# Mutations in a nanobody designed against PTGES3L

The target was isoform 2 of the putative protein PTGES3L, of which the sequence shown may be one domain. The binder was a 113-residue nanobody, numbered sequentially along its chain rather than by an antibody scheme.

Target sequence: MERQPARTLWYDRPKYVFMEFCVEDSTDVSVLIEDHRVVFSCRNGDGVELYNEIEFYAKVNSKDSQDKRSGRSITCFVRKWKEKVAWPRLTKEDIKPVWLSVDFDNWRDWEGDDEVELAQVEHYAEMHTSHSTHEEIRRL

Starting nanobody: EVQLVESGGGVVQPGGSLRLSCVASRINFKDYLIAWYRQTPGNQRDWLATILSGGETGYADSVKGRFTVSRDNAKNTVYLQMNSLRPEDTALYYCRDRVTDYWGQGTLVTVSS

The predicted pose of the binder on its target:
């Protein structure tokens, strides 16, 4: 049986690649971040199985990477192995899957260190762990 | 060594259009992350637009709807189509590969009334 991919958004920063699997009301969520790939699976609100496997453009530090779930999506904070190198694409191969897009609402032309980057990761984690429901998170 | 060469600058009346080109010297063009910037005297460079290797594009608010970035991988070229030009768009325009951090020499655009 063919597995459907979740729509995925991404952007990078000097130290992290940020990914969002856009699945509302997900269950059975599994995120496996390895040094060269991520494997994502879940069931959406309609019970449909979703699956993505992405080989990364460059090596990441899987042990310093994390994922966080909300009612709206699953976000990955993927720590770059080599910092301050801009990624021209998320994927190792230069074939772009139709379900993968750049998150230009959050993308920016960064230079050097981004002092806000670590604060963003910590802020996002706090928002998802305190007072959260997926309905409340969606309003943010 | 990566080299980028801009061209297409010139003098144009307000409301006019220009198309800038950024030609890359390397055959691995599909791995480039090309962005356009401009600089006026006494100011820092302003980011305008970016095109990723997969063809995705992003724009600064100041140029959205007026400027369009595109790429032709067969010609190792990125274009910046500038429409509805204003005197405020007068600047030196640069392309840059963000992966290698290499800049072109710039091409001058003058919008005069």
């Amino acid at each position: 049986m063919e597995r459907q991919p979740a729509r995925t958004l991404w952007y990078d920063r000097p130290k992290y690649v940020f990914m969002e699997f856009c699945v509302e009301d997900s269950t059975d969520v599994s995120v496996l971040i390895e040094d060269h790939r991520v494997v994502f699976s879940c069931r959406n609100g309609d019970g449909v199985e979703l699956y993505n496997e992405i080989e990364f453009y460059a090596k990441v530090n899987s042990k310093d990477s994390q994922d966080k779930r909300s009612g709206r999506s699953i976000t990955c904070f993927v720590r770059k192995w080599k910092e301050k190198v801009a990624w021209p694409r998320l994927t190792k191969e230069d074939i772009k899957p139709v379900w993968l897009s750049v998150d230009f609402d959050n993308w920016r032309d960064w230079e050097g260190d981004d002092e806000v980057e670590l604060a963003q990761v910590e802020h996002y984690a706090e928002m998802h762990t305190s007072h959260s429901t997926h309905e409340e998170i969606r309003r943010l | 060594e990566v080299q980028l060469v801009e061209s297409g600058g010139g003098v144009v009346q307000p409301g006019g259009s220009l198309r800038l080109s950024c030609v890359a010297s390397r055959i691995n063009f599909k791995d480039y992350l090309i962005a356009w910037y401009r600089q006026t005297p006494g100011n820092q460079r302003d980011w305008l637009a970016t095109i990723l290797s997969g063809g995705e594009t992003g724009y600064a608010d100041s140029v959205k709807g007026r400027f369009t970035v595109s790429r032709d991988n067969a010609k190792n070229t990125v274009y910046l189509q500038m429409n509805s030009l204003r005197p405020e768009d007068t600047a030196l325009y640069y392309c840059r590969d963000r992966v290698t951090d290499y800049w072109g020499q710039g091409t001058l655009v003058t919008v005069s009334s």

The site combined target strand residues, including W10 and V102, with loops bearing P88, R89, D94, K96, F104, W107, D109 and E111. All structures and outcomes here came from computational prediction, and none from an assay. Each mutant carried one mutation in the nanobody and was compared with the baseline, the best design up to that point.

## R96→V

R96→V seemed to diminish predicted affinity. In the starting design, this CDR3 arginine formed a salt bridge with target E111. Valine is short and uncharged and cannot make that pairing, but the mutant gave no reliable pose from which to read its contacts. The baseline was unchanged.

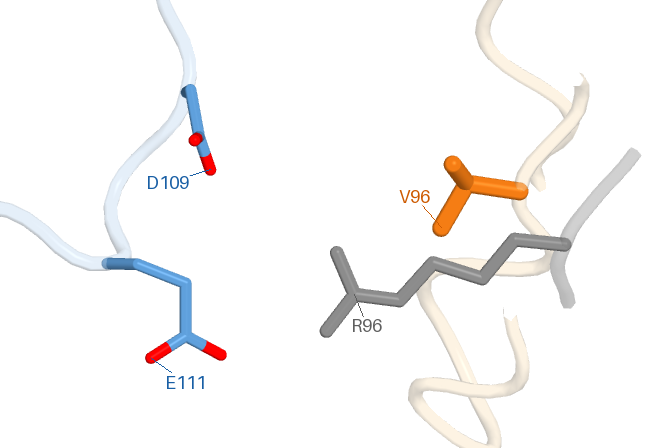
R96→V near target D109 and E111, with the old side chain in gray, the new one in orange and target residues in blue. Throughout, dashed lines are the polar contacts of just the one model drawn; the discussion ignores those that don't recur across predictions.

## R96→Y

When R96→Y was tried, modelled binding held about steady. Tyrosine gave up the salt bridge to target E111 and found no stable partner. Elsewhere, nanobody W47 and T50 gained packing against target F104, while nanobody S53 lost its hydrogen bonds to target P88. The salt bridge thus appeared dispensable in this mutant, perhaps offset by the shifted packing. Arginine was retained.

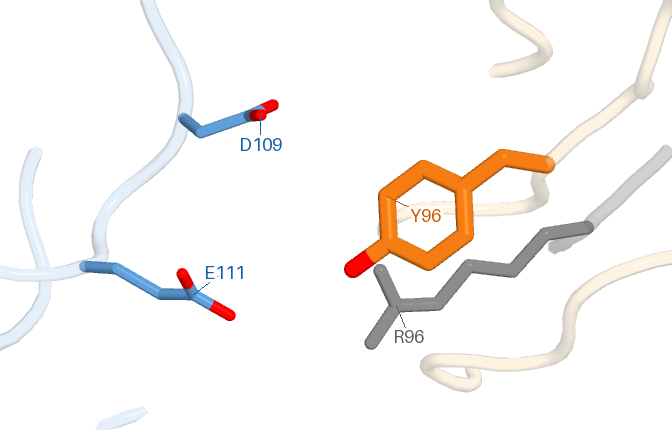
R96→Y near target D109 and E111.

## G58→V

Predicted binding under G58→V was greatly improved. The CDR2 glycine had only grazed target F104, whereas valine packed against both F104 and W107. Its branched, nonpolar side chain probably covered aromatic surface that glycine had left exposed. This mutant became the baseline.

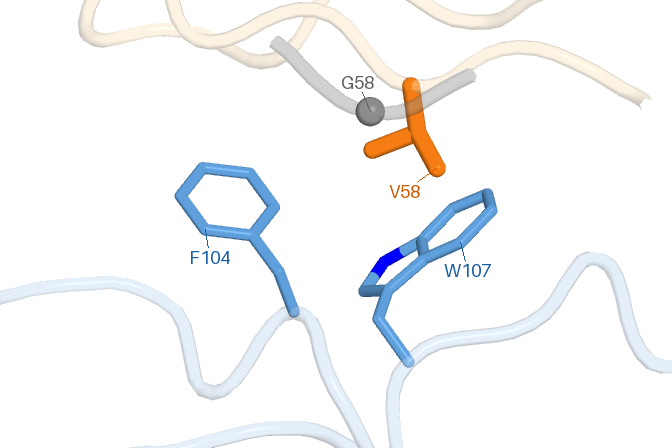
G58→V with target F104 and W107.

## G54→Y

In a word, the prediction for G54→Y was better. Glycine at this CDR2 position had made only glancing contact with target P88 and K96. Tyrosine lay against target R89, D94, I95 and K96 and hydrogen-bonded to T91 and the backbone of E93. A broad ring can rest on the aliphatic portions of charged side chains, which plausibly suited this loop. The mutation was carried forward alongside V58.

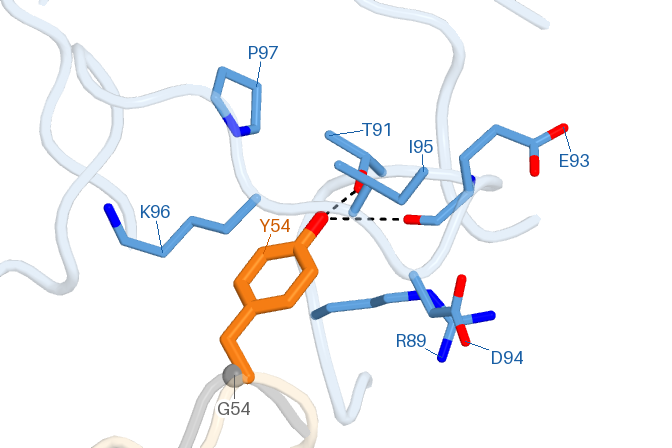
G54→Y with the target loop around R89, T91, D94 and K96.

## L52→D

L52→D left the modelled interaction with the target essentially unchanged. The CDR2 leucine had packed against target W10, while aspartate only brushed W10, P88 and V102. Nanobody S53 and Y54 gained hydrogen bonds to the target backbone, although Y54 lost the one to E93. These shifts may have compensated for the lost packing, but they did not clearly explain why a charge was tolerated beside nonpolar residues. Leucine stayed.

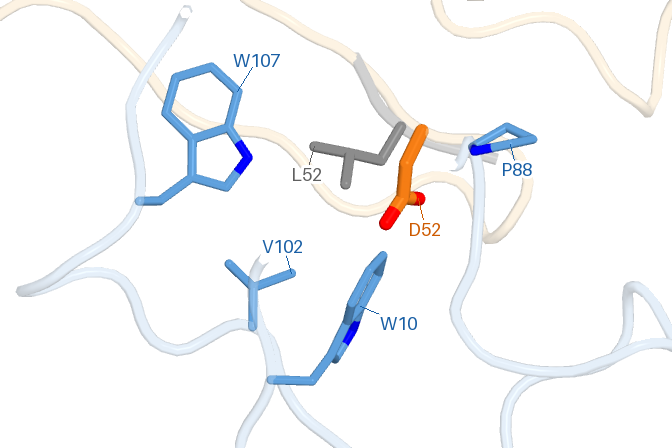
L52→D near target W10, P88, V102 and W107.

## L33→I

L33→I appeared to lower the computed affinity. Leucine in CDR1 rested on target P88, and isoleucine kept that contact while also reaching A86. The contacts did not account for the decline, though branching closer to the backbone may have fitted less comfortably. The mutation was discarded.

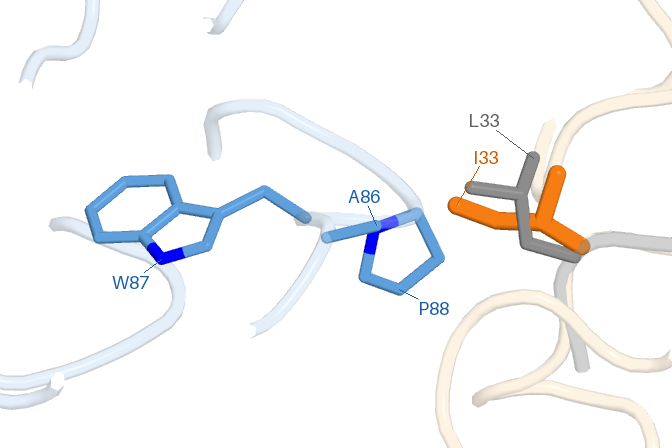
L33→I with target A86, W87 and P88.

## E56→W

With E56→W, binding dropped, according to the model. The CDR2 glutamate had packed against target V102 and F104, and tryptophan extended this to W10, K96, L100 and S101. Nearby, nanobody S53 lost its packing on target P88 and its hydrogen bond to R89, while gaining a hydrogen bond to the P88 backbone. The bulky ring may have disturbed the seating of CDR2, and a wider footprint did not mean a better prediction. Glutamate was kept.

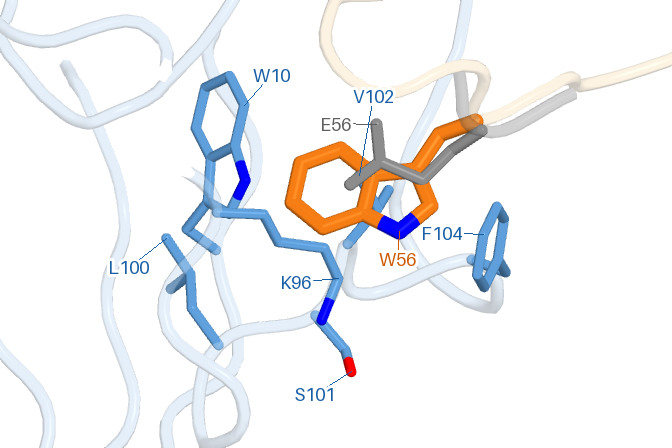
E56→W with target W10, K96, L100, V102 and F104.

## S53→G

Under S53→G, predicted binding was improved. The CDR2 serine had packed against target P88 and R89 and hydrogen-bonded to R89. Glycine preserved only the backbone-to-backbone hydrogen bond with P88, but neighboring nanobody L52 now reached target W107. Removing the side chain may have let the loop settle more favorably. The new baseline carried G53, Y54 and V58.

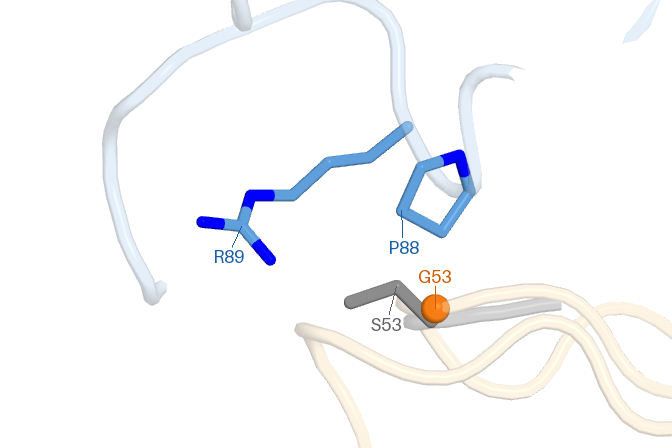
S53→G beside target P88 and R89.

## Y54→D

The computed verdict on Y54→D was much worse. Of tyrosine's packing and hydrogen bonds along the target loop from R89 to K96, aspartate retained only the contact with K96. It probably suffered both from its small size and from bringing a negative charge near target D94. A new hydrogen bond from nanobody E56 to the backbone of target V102 did not make up the loss, and the baseline stood.

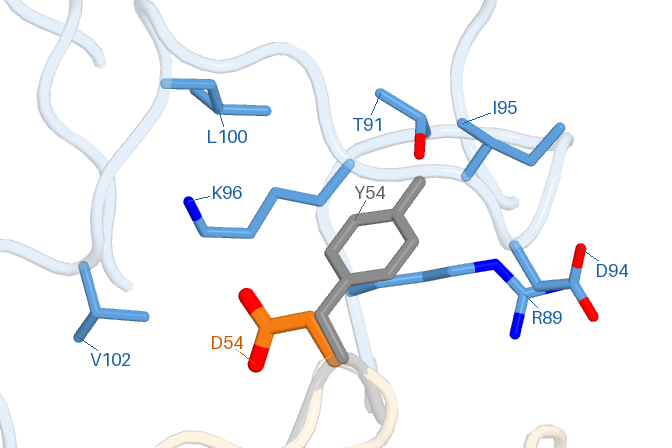
Y54→D near target R89, T91, D94, I95 and K96.

## L52→S

L52→S sharply weakened the predicted interaction. In this baseline, leucine packed against both target W10 and W107, whereas serine merely skimmed P88. Nanobody E56 also lost contact with target F104, although nanobody K30 gained a salt bridge to target D94. Lost tryptophan packing was a plausible cause. The tolerated aspartate had been tested before L52 reached W107, so the two results were not directly comparable. Serine was not adopted.

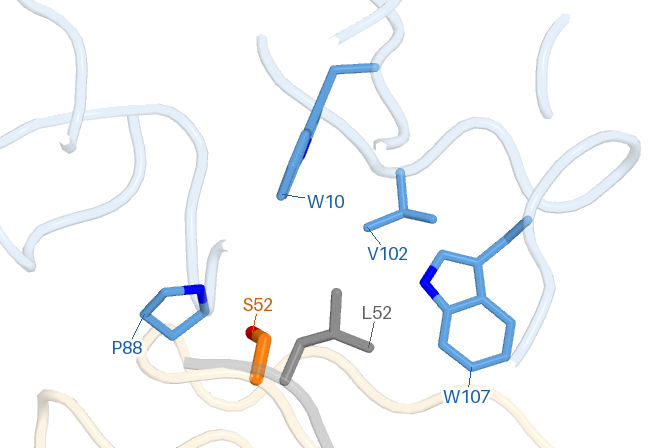
L52→S near target W10, P88, V102 and W107.

## Y54→G

The reversion Y54→G seemed to reduce modelled affinity. Glycine surrendered tyrosine's packing and hydrogen bonds and again scarcely reached target P88 and K96. The benefit of tyrosine therefore persisted with G53 present. The penalty was smaller than for aspartate, suggesting that an acidic group here cost more than an empty space. Tyrosine remained.

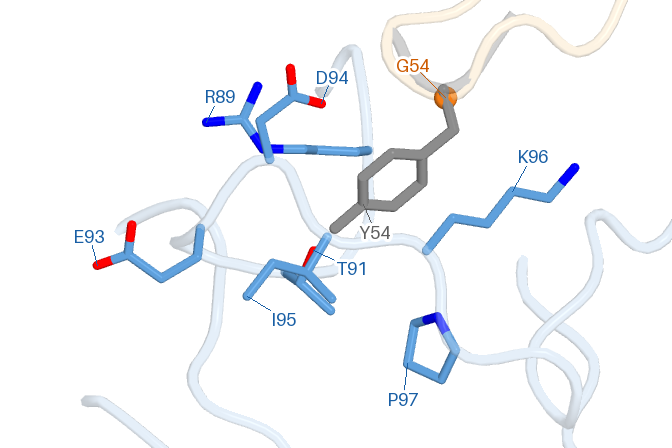
Y54→G beside the target loop around R89, D94, I95 and K96.

## Y54→F

When Y54→F was tested, predicted binding stayed about level. Phenylalanine kept the packing against target R89, D94, I95 and K96 but lost the hydrogen bonds to T91 and the E93 backbone. Because these residues differ only by a hydroxyl, the ring appeared to supply most of the benefit. The baseline kept Y54.

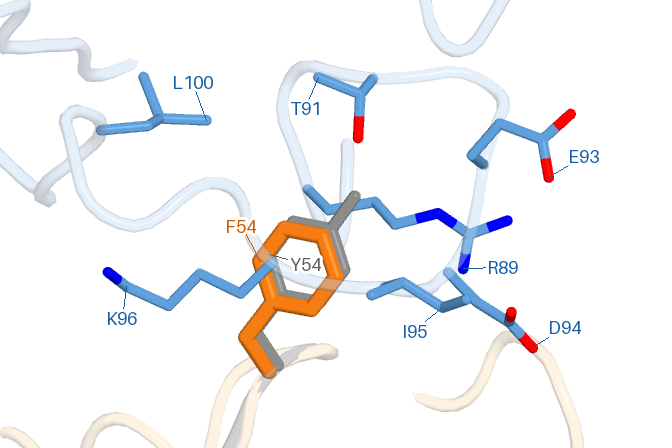
Y54→F with target R89, T91, E93, D94, I95 and K96.

## R96→S

Computed binding under R96→S was severely impaired. Serine lost the salt bridge to target E111 and made no lasting contact. Despite some gains elsewhere, nanobody L52 also left target W10 and W107, and nanobody V99 left target P88. Since tyrosine had been tolerated in the starting design and valine had not, a large side chain here may have helped maintain the binding arrangement, independently of charge. The mutation was dropped.

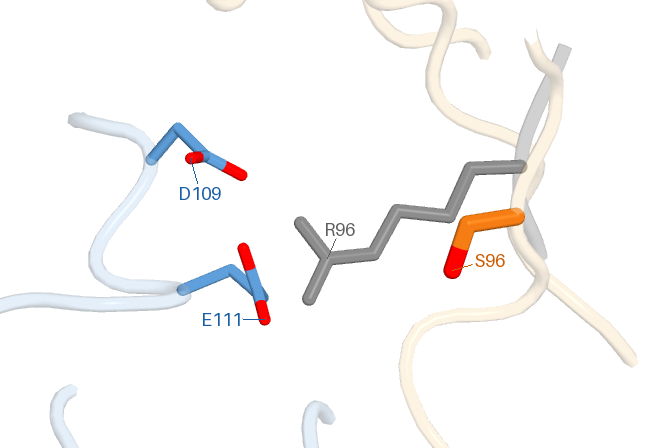
R96→S near target D109 and E111.

## V58→S

Put simply, V58→S was predicted to be worse. Serine still contacted target F104 and W107, as valine had, so the identity of the partners did not explain the difference. A smaller, polar side chain probably covered the two rings less effectively, consistent with valine's advantage over glycine. Valine was retained.

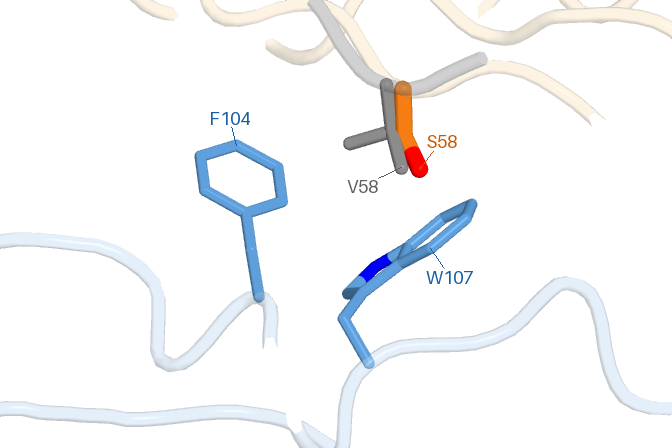
V58→S with target F104 and W107.

## L52→T

L52→T markedly weakened the interaction in the model. Threonine lost leucine's packing against target W10 and W107 and only grazed P88 and V102, with the same changes elsewhere as for serine. Its extra methyl group apparently could not replace the reach of leucine in this baseline, which was left unchanged.

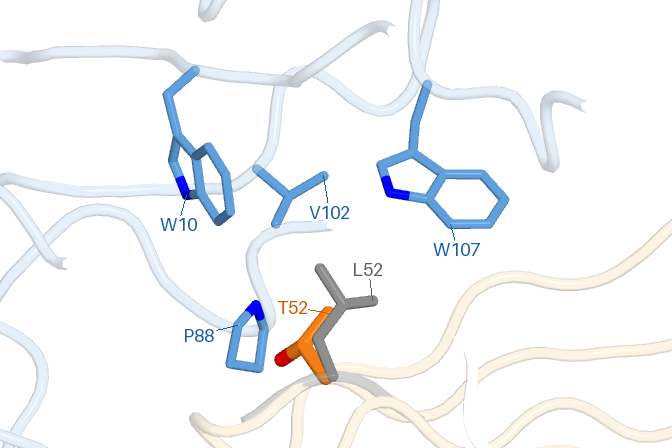
L52→T near target W10, P88, V102 and W107.

## The resulting design

The best design combined S53→G, G54→Y and G58→V, all in CDR2. It was predicted to bind far better than the starting nanobody, and its interface was modelled with confidence.

Final nanobody: EVQLVESGGGVVQPGGSLRLSCVASRINFKDYLIAWYRQTPGNQRDWLATILGYGETVYADSVKGRFTVSRDNAKNTVYLQMNSLRPEDTALYYCRDRVTDYWGQGTLVTVSS

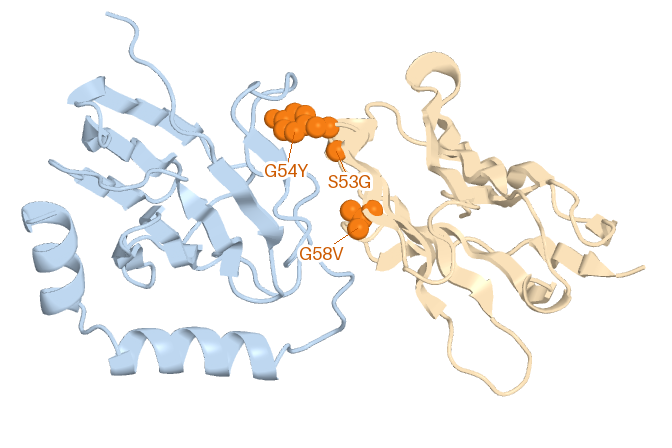
The final complex, with the target in pale blue, the nanobody in pale orange and the side chains that differ from the start as orange spheres.

## What the predictions favored

The predictions favored a nanobody whose CDR2 covered the target's aromatic residues and lay along its R89–K96 loop. Position 58 was best served by nonpolar valine against target F104 and W107, and position 54 by an aromatic ring, either tyrosine or phenylalanine. Glycine at 53 kept the backbone hydrogen bond to target P88, while leucine at 52 packed against target W10 and W107.

Position 96 appeared to need a large side chain, with arginine pairing with target E111. Nanobody D31 and R98 formed further salt bridges to target R89 and D109, and framework Y37 and W47 contacted target D109, but none of these nanobody residues was mutated to test its contribution.

The predictions disfavored aspartate or glycine at 54, glycine or serine at 58, valine or serine at 96, and serine or threonine at 52, although aspartate at 52 was tolerated in an earlier baseline. Isoleucine at 33 and tryptophan at 56 were also best avoided, as both touched more of the target yet lowered predicted binding.